# Refining a minibinder against uracil-DNA glycosylase

The target, uracil-DNA glycosylase from Thermodesulfitimonas autotrophica (possibly a single domain of it): MATCEFYEKCPIYNRFKTEMLKNIYIRQYCSGDFTKCQRYQIRQKTGKPAPEDLLPDGKTLSKFHG

The starting design, an 86-residue minibinder: SKKVFELKLFVKGKNLRIVLEIEGGRARLTIFFGDEVEVYTVNSLREFEDRIAKYVMAMSSEQLNELMDWLMPVESALKELFGLPN

A model of the two together, with the target as the first chain:
């Protein structure tokens, strides 16, 4: 199984308040076809990290959610 | 001692209602989506995650953030049920 080389360092994981939601995204993107991840694509196209709030599918995850 | 957690969202033009009931050491997950109903016995966090995944992927950013807040107490309750550290 291919895994994204940035998997363990991706700053998006600091935005999840629950492990369950994080695990869903990891299984859909990071542990599967990581080339469809928009965060990965931005890094490959620009050489720069994607925004910290950008999820692999293009949605955004609030830092303070309440 | 029964715990009930309910989330209502409007996803992809249909009403989505996710209900988790914890009673007697068991977790029952019921998902209403439009006119469809799915009922599961959940034996792990992984099973819960797997059953909701397709709905999560269909959500908007706003709906996803609402789900995340709802999942906080749900995750705590499931961890307690399954004897996992919080």
């Amino acid at each position: 199984m291919a895994t994204c080389e940035f998997y363990e360092k991706c700053p998006i994981y600091n935005r999840f308040k629950t492990e369950m939601l994080k695990n869903i995204y990891i299984r859909q993107y990071c542990s599967g076809d990581f080339t469809k991840c928009q965060r990965y694509q931005i890094r490959q196209k620009t050489g720069k990290p994607a925004p910290e709030d950008l999820l692999p599918d293009g949605k955004t995850l609030s830092k303070f959610h309440g | 001692s029964k715990k009930v957690f309910e989330l209502k969202l409007f996803v992809k033009g249909k009403n989505l209602r996710i209900v988790l009931e914890i009673e007697g050491g068991r977790a029952r997950l019921t998902i209403f989506f439009g006119d469809e109903v799915e009922v599961y016995t959940v034996n792990s966090l992984r099973e819960f995650e797997d059953r909701i995944a397709k709905y999560v992927m269909a959500m908007s950013s706003e709906q996803l953030n609402e789900l995340m807040d709802w999942l906080m107490p749900v995750e705590s309750a499931l961890k307690e049920l399954f004897g996992l550290p919080n």

The site centered on a target helix running through E19, M20, L21, I24 and R27, flanked by loops carrying K17 and T18, and K59 to L61. The binder's first helix lay against target M20, I24 and R27, while its second reached L21 and the loops. Every structure and binding outcome described here was computed, not measured.

Each candidate was made from the current lead and compared with it. Changes always refer to binder residues.

## The polar edges and the second helix

The first candidate combined R46→G, E49→V and N65→F, and predicted affinity fell. In the first helix, glycine all but lost touch with target R27, while valine gave up a salt bridge to R27 and a hydrogen bond to target N23. In the second, phenylalanine traded hydrogen bonds to the backbone of target T60 and S62 for packing against L61 and S62. No single change could be blamed.

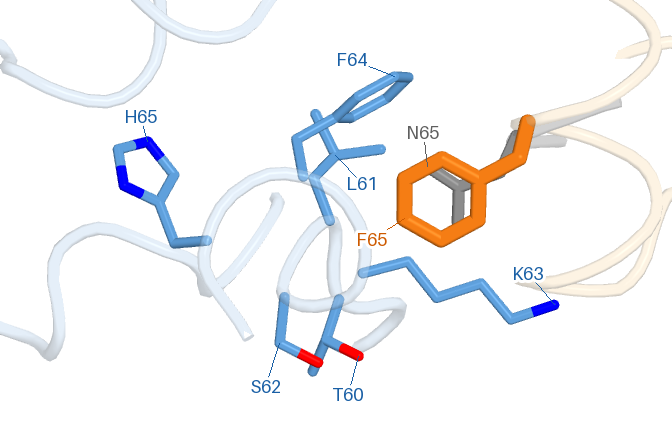
N65→F beside target T60, L61 and S62, with the old side chain gray, the new one orange and target residues blue. The close-ups each come from a single predicted structure, whose polar contacts are dashed; the text follows the consensus of the predictions, so the two can differ.

With V4→I, N65→V and M68→I, computed binding went up, and this candidate became the current lead. Binder V65 rested on target H65 in place of the old hydrogen bonds. Binder I68 kept target K17, L21 and L61, exchanging F16 for G66. Compact, branched side chains may have suited this loop surface, though the credit could not be divided. Position 4, in a strand, made no lasting target contact.

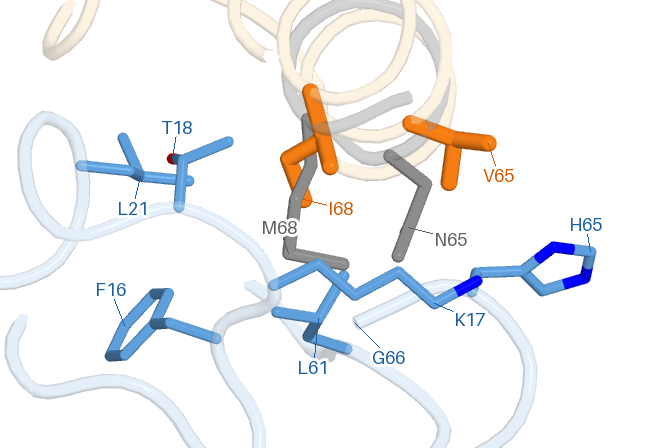
M68→I and N65→V among target K17, L21, L61, H65 and G66.

Pairing E49→Q with L71→V was predicted to be severely damaging. Neutral glutamine reduced the salt bridge with target R27 to a hydrogen bond and let go of N23. Valine still reached target T18 and M20, but binder L45 lost M20 and binder E75 lost its hydrogen bond to that residue's backbone, suggesting a looser fit there.

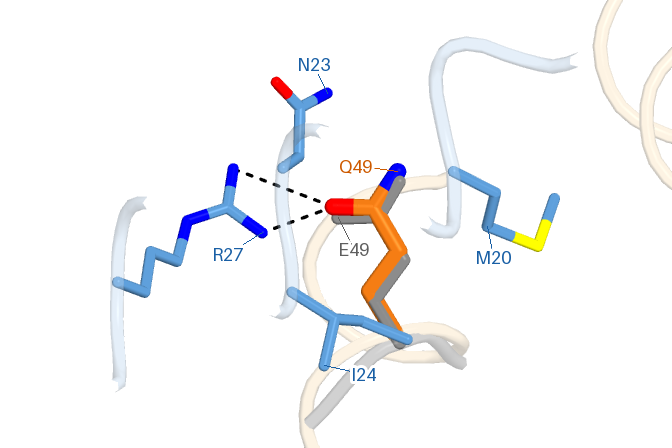
E49→Q near target M20, N23, I24 and R27.

## The scaffold behind the interface

F33→L and N86→Q together raised predicted affinity and were carried forward. Neither the strand position, 33, nor the chain end, 86, held a steady target contact before or after, so the contacts did not explain the result.

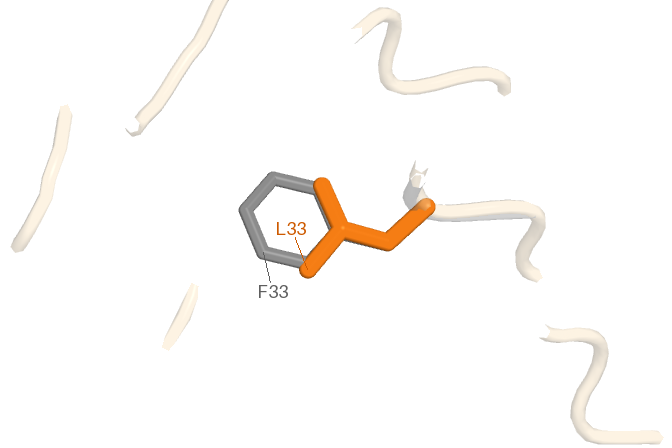
F33→L, with no target residue near enough to be drawn.

## Along the target helix

Computed binding went down with E49→I, I68→V and E75→Q. Isoleucine kept the packing at 49 without the polar bonds, and the shorter V68 no longer reached target L21 or L61. Glutamine preserved the hydrogen bonds to the backbone of target E19 and M20 but packed only against M20. Thinner coverage by the second helix may have contributed.

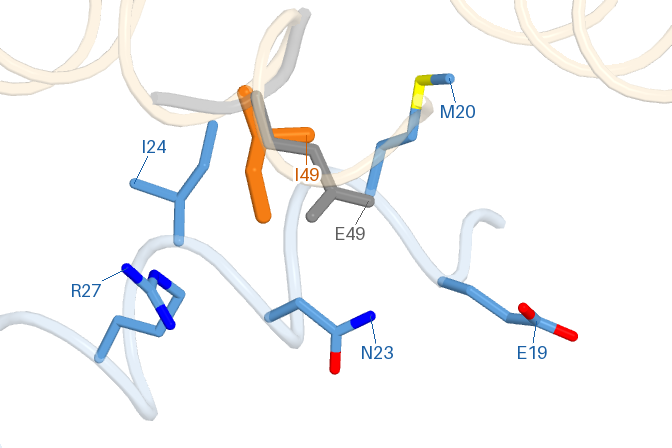
E49→I beside target M20, N23, I24 and R27.

E49→W alone made predicted affinity fall sharply. Tryptophan lay against target M20, N23, I24 and R27, but glutamate's polar bonds vanished, as did the backbone hydrogen bond between binder V56 and target K59. The large ring may have nudged the binder out of its seat.

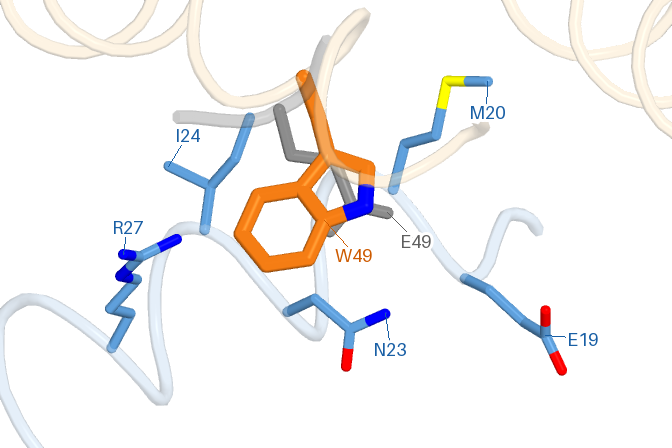
E49→W against target M20, N23, I24 and R27.

The next candidate carried A53→M, E75→Y and K79→Y, and computed binding dropped steeply. The binder adopted a different pose, with M53 on target M20, whereas alanine had grazed I24 and Q28. Y75 lay on target T18 and L21 without glutamate's backbone hydrogen bonds, and Y79 lost lysine's salt bridge to target E19. Added bulk and lost polar anchors could both have driven the move.

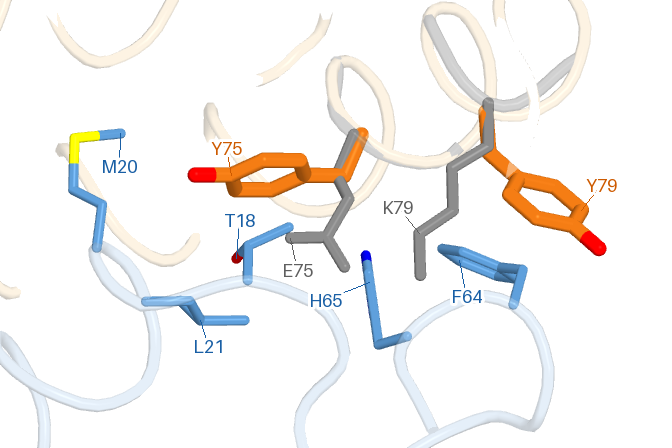
E75→Y and K79→Y near target T18, M20, L21 and F64, with the old binder laid onto the new pose.

E49→A was predicted to be tolerated, leaving the current lead in place. Alanine still touched target M20 and I24 but had no bond to N23 or R27. Those bonds were therefore apparently dispensable, which pointed to bulk as tryptophan's problem and cautioned against blaming the earlier combinations on the lost salt bridge alone.

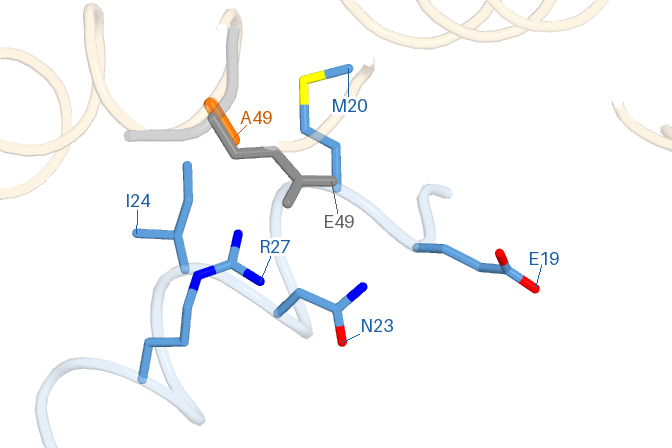
E49→A near target M20, N23, I24 and R27.

Predicted affinity plunged with L71→K. Leucine had packed against target T18 and M20; lysine hydrogen-bonded to T18 and lay against M20 and L21, while binder V65 and I68 lost target H65 and G66, respectively. One hydrogen bond probably could not pay for placing a charge among nonpolar side chains.

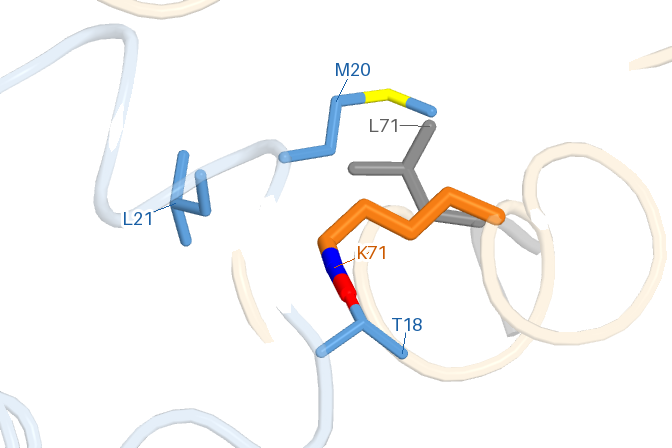
L71→K beside target T18, M20 and L21.

L45→Y left computed binding about level and was not kept. Tyrosine rested on target M20 just as leucine had, so this first-helix position seemed to have room for a ring but little to gain from one.

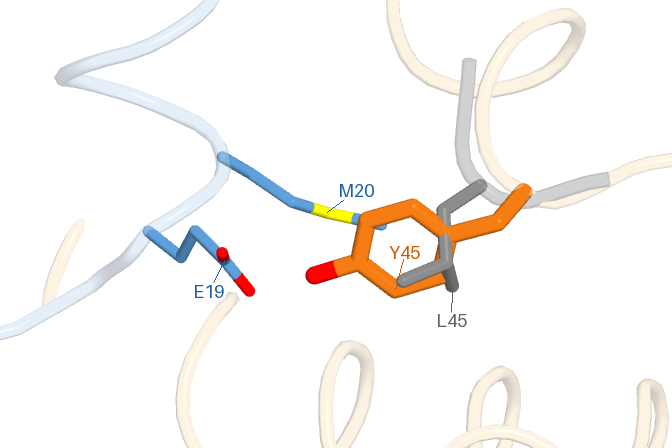
L45→Y near target E19 and M20.

For D50→L, predicted affinity likewise held steady, and aspartate stayed. Leucine only brushed target R27, with which aspartate had formed a salt bridge. Binder E49 still paired with that arginine, perhaps making a second acid redundant.

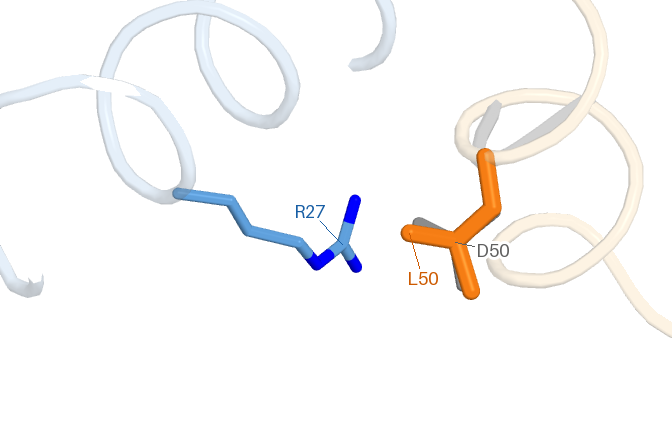
D50→L next to target R27.

## Where the target helix meets the loops

E49→L with S61→L was predicted to be highly damaging. The binder could not be placed with confidence, so its new contacts were unknown. Leucine side chains could supply neither the polar bonds of E49 nor the hydrogen bond from binder S61, in the second helix, to the backbone of target T60. Their separate effects remained unresolved.

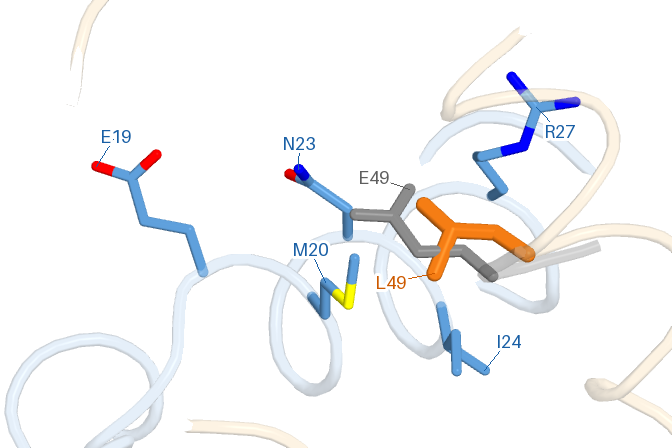
E49→L with target M20, N23, I24 and R27.

M57→F sent computed binding up and became the current lead. Late in the first helix, methionine had touched target Y25 and Q28. Phenylalanine kept both and added target I24, Y29 and D57, although the backbone hydrogen bond from this position to target K59 was lost. A broad, rigid ring probably filled this tyrosine-lined patch better than a flexible chain.

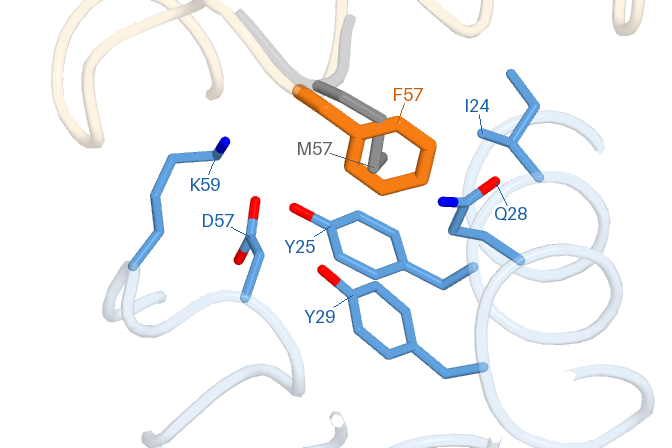
M57→F among target I24, Y25, Q28, Y29, D57 and K59.

## The nonpolar face and its borders

Combining L45→I, R46→L and E75→M lowered predicted affinity greatly. Positions 45 and 46 still touched target M20 and R27, respectively. Two like-charge pairings disappeared, binder R46 with target R27 and binder E75 with target E19, but methionine could not hydrogen-bond to the backbone of E19 and M20. That loss may have outweighed any relief, since an acid is well suited to the exposed backbone amides at the start of a helix.

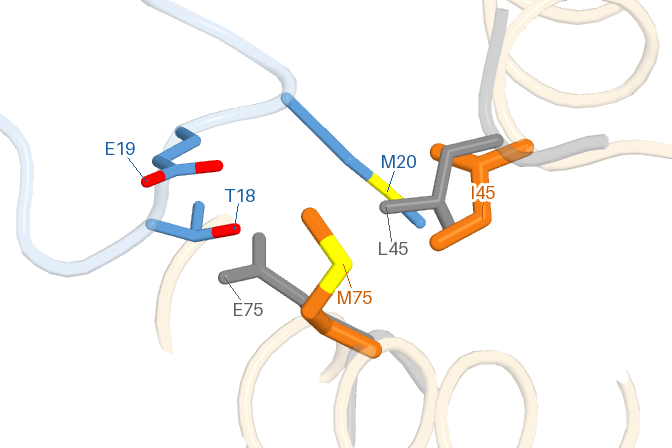
E75→M and L45→I around target T18, E19 and M20.

Computed binding also fell a long way with R46→E, A53→S and I68→L. Glutamate scarcely reached target R27 despite its complementary charge, and serine settled against target I24, putting a polar group on a nonpolar surface. Leucine gained target F16 but lost K17 and G66. Any of these could have contributed.

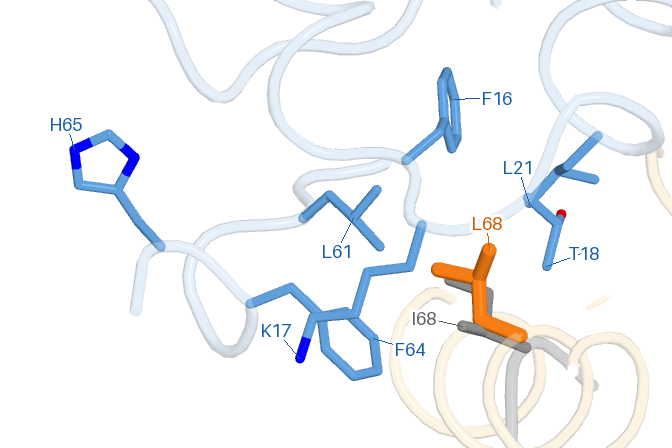
I68→L near target F16, K17, L21 and L61.

I68→L with E75→S was predicted to be strongly damaging. Leucine shifted its contacts in the same way, while the short serine touched only target M20 and made neither backbone hydrogen bond. The repeat cast suspicion on L68, although that change was never isolated.

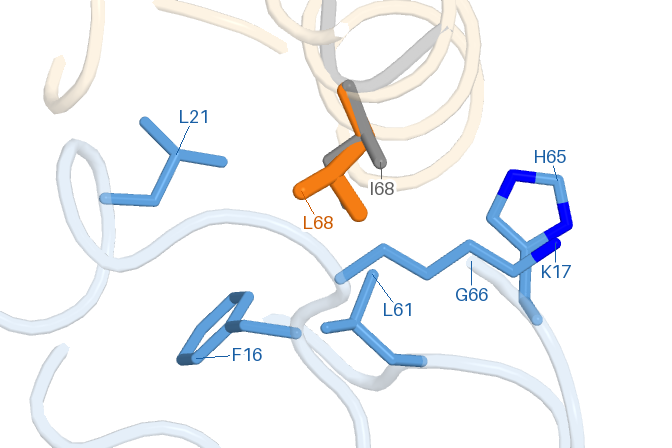
I68→L among target F16, K17, L21, L61 and G66.

With I52→T alone, predicted affinity fell steeply. Isoleucine had packed against target I24, which the smaller, more polar threonine hardly reached, and binder F57 lost target D57. This first-helix position appeared to need a full hydrophobic side chain.

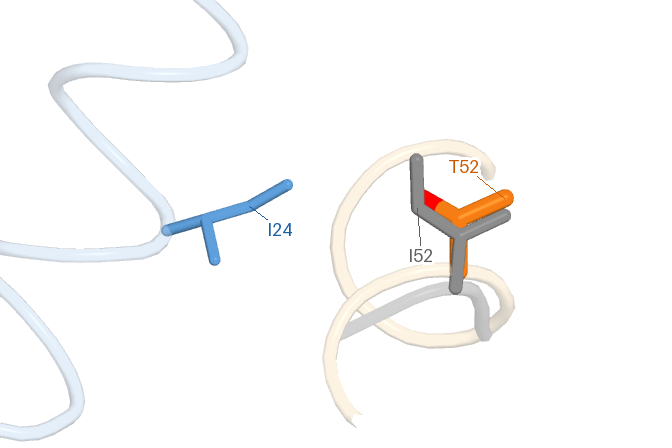
I52→T beside target I24.

## The final design and what the target wants

The best design overall was the candidate that introduced M57→F, which also carried V4→I, F33→L, N65→V, M68→I and N86→Q. Its interface was modelled with confidence, and its predicted affinity was far above that of the start.

Its sequence: SKKIFELKLFVKGKNLRIVLEIEGGRARLTIFLGDEVEVYTVNSLREFEDRIAKYVFAMSSEQLVELIDWLMPVESALKELFGLPQ

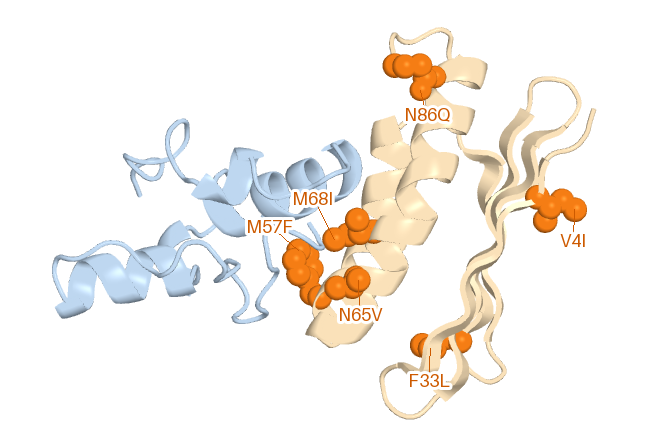
The whole final complex, with the target pale blue, the binder pale orange and side chains that differ from the start as orange spheres.

The predictions favored nonpolar cover over target M20, L21 and I24. The clearest evidence, from single changes, supported isoleucine at binder 52, leucine over lysine at 71, and an aromatic ring at 57 against target Y25 and Y29. Compact, branched V65 and I68 were favored as part of a group, facing the target's loops.

At the border, the predictions leaned toward glutamate at binder 75, hydrogen-bonded to the backbone of target E19 and M20, though it was only ever replaced alongside other changes. Either salt bridge to target R27 could be removed on its own with little computed effect, and binder 45 accepted leucine or tyrosine. What the predictions most clearly advised against was a bulky ring at 49, a positive charge at 71 and a small polar side chain at 52.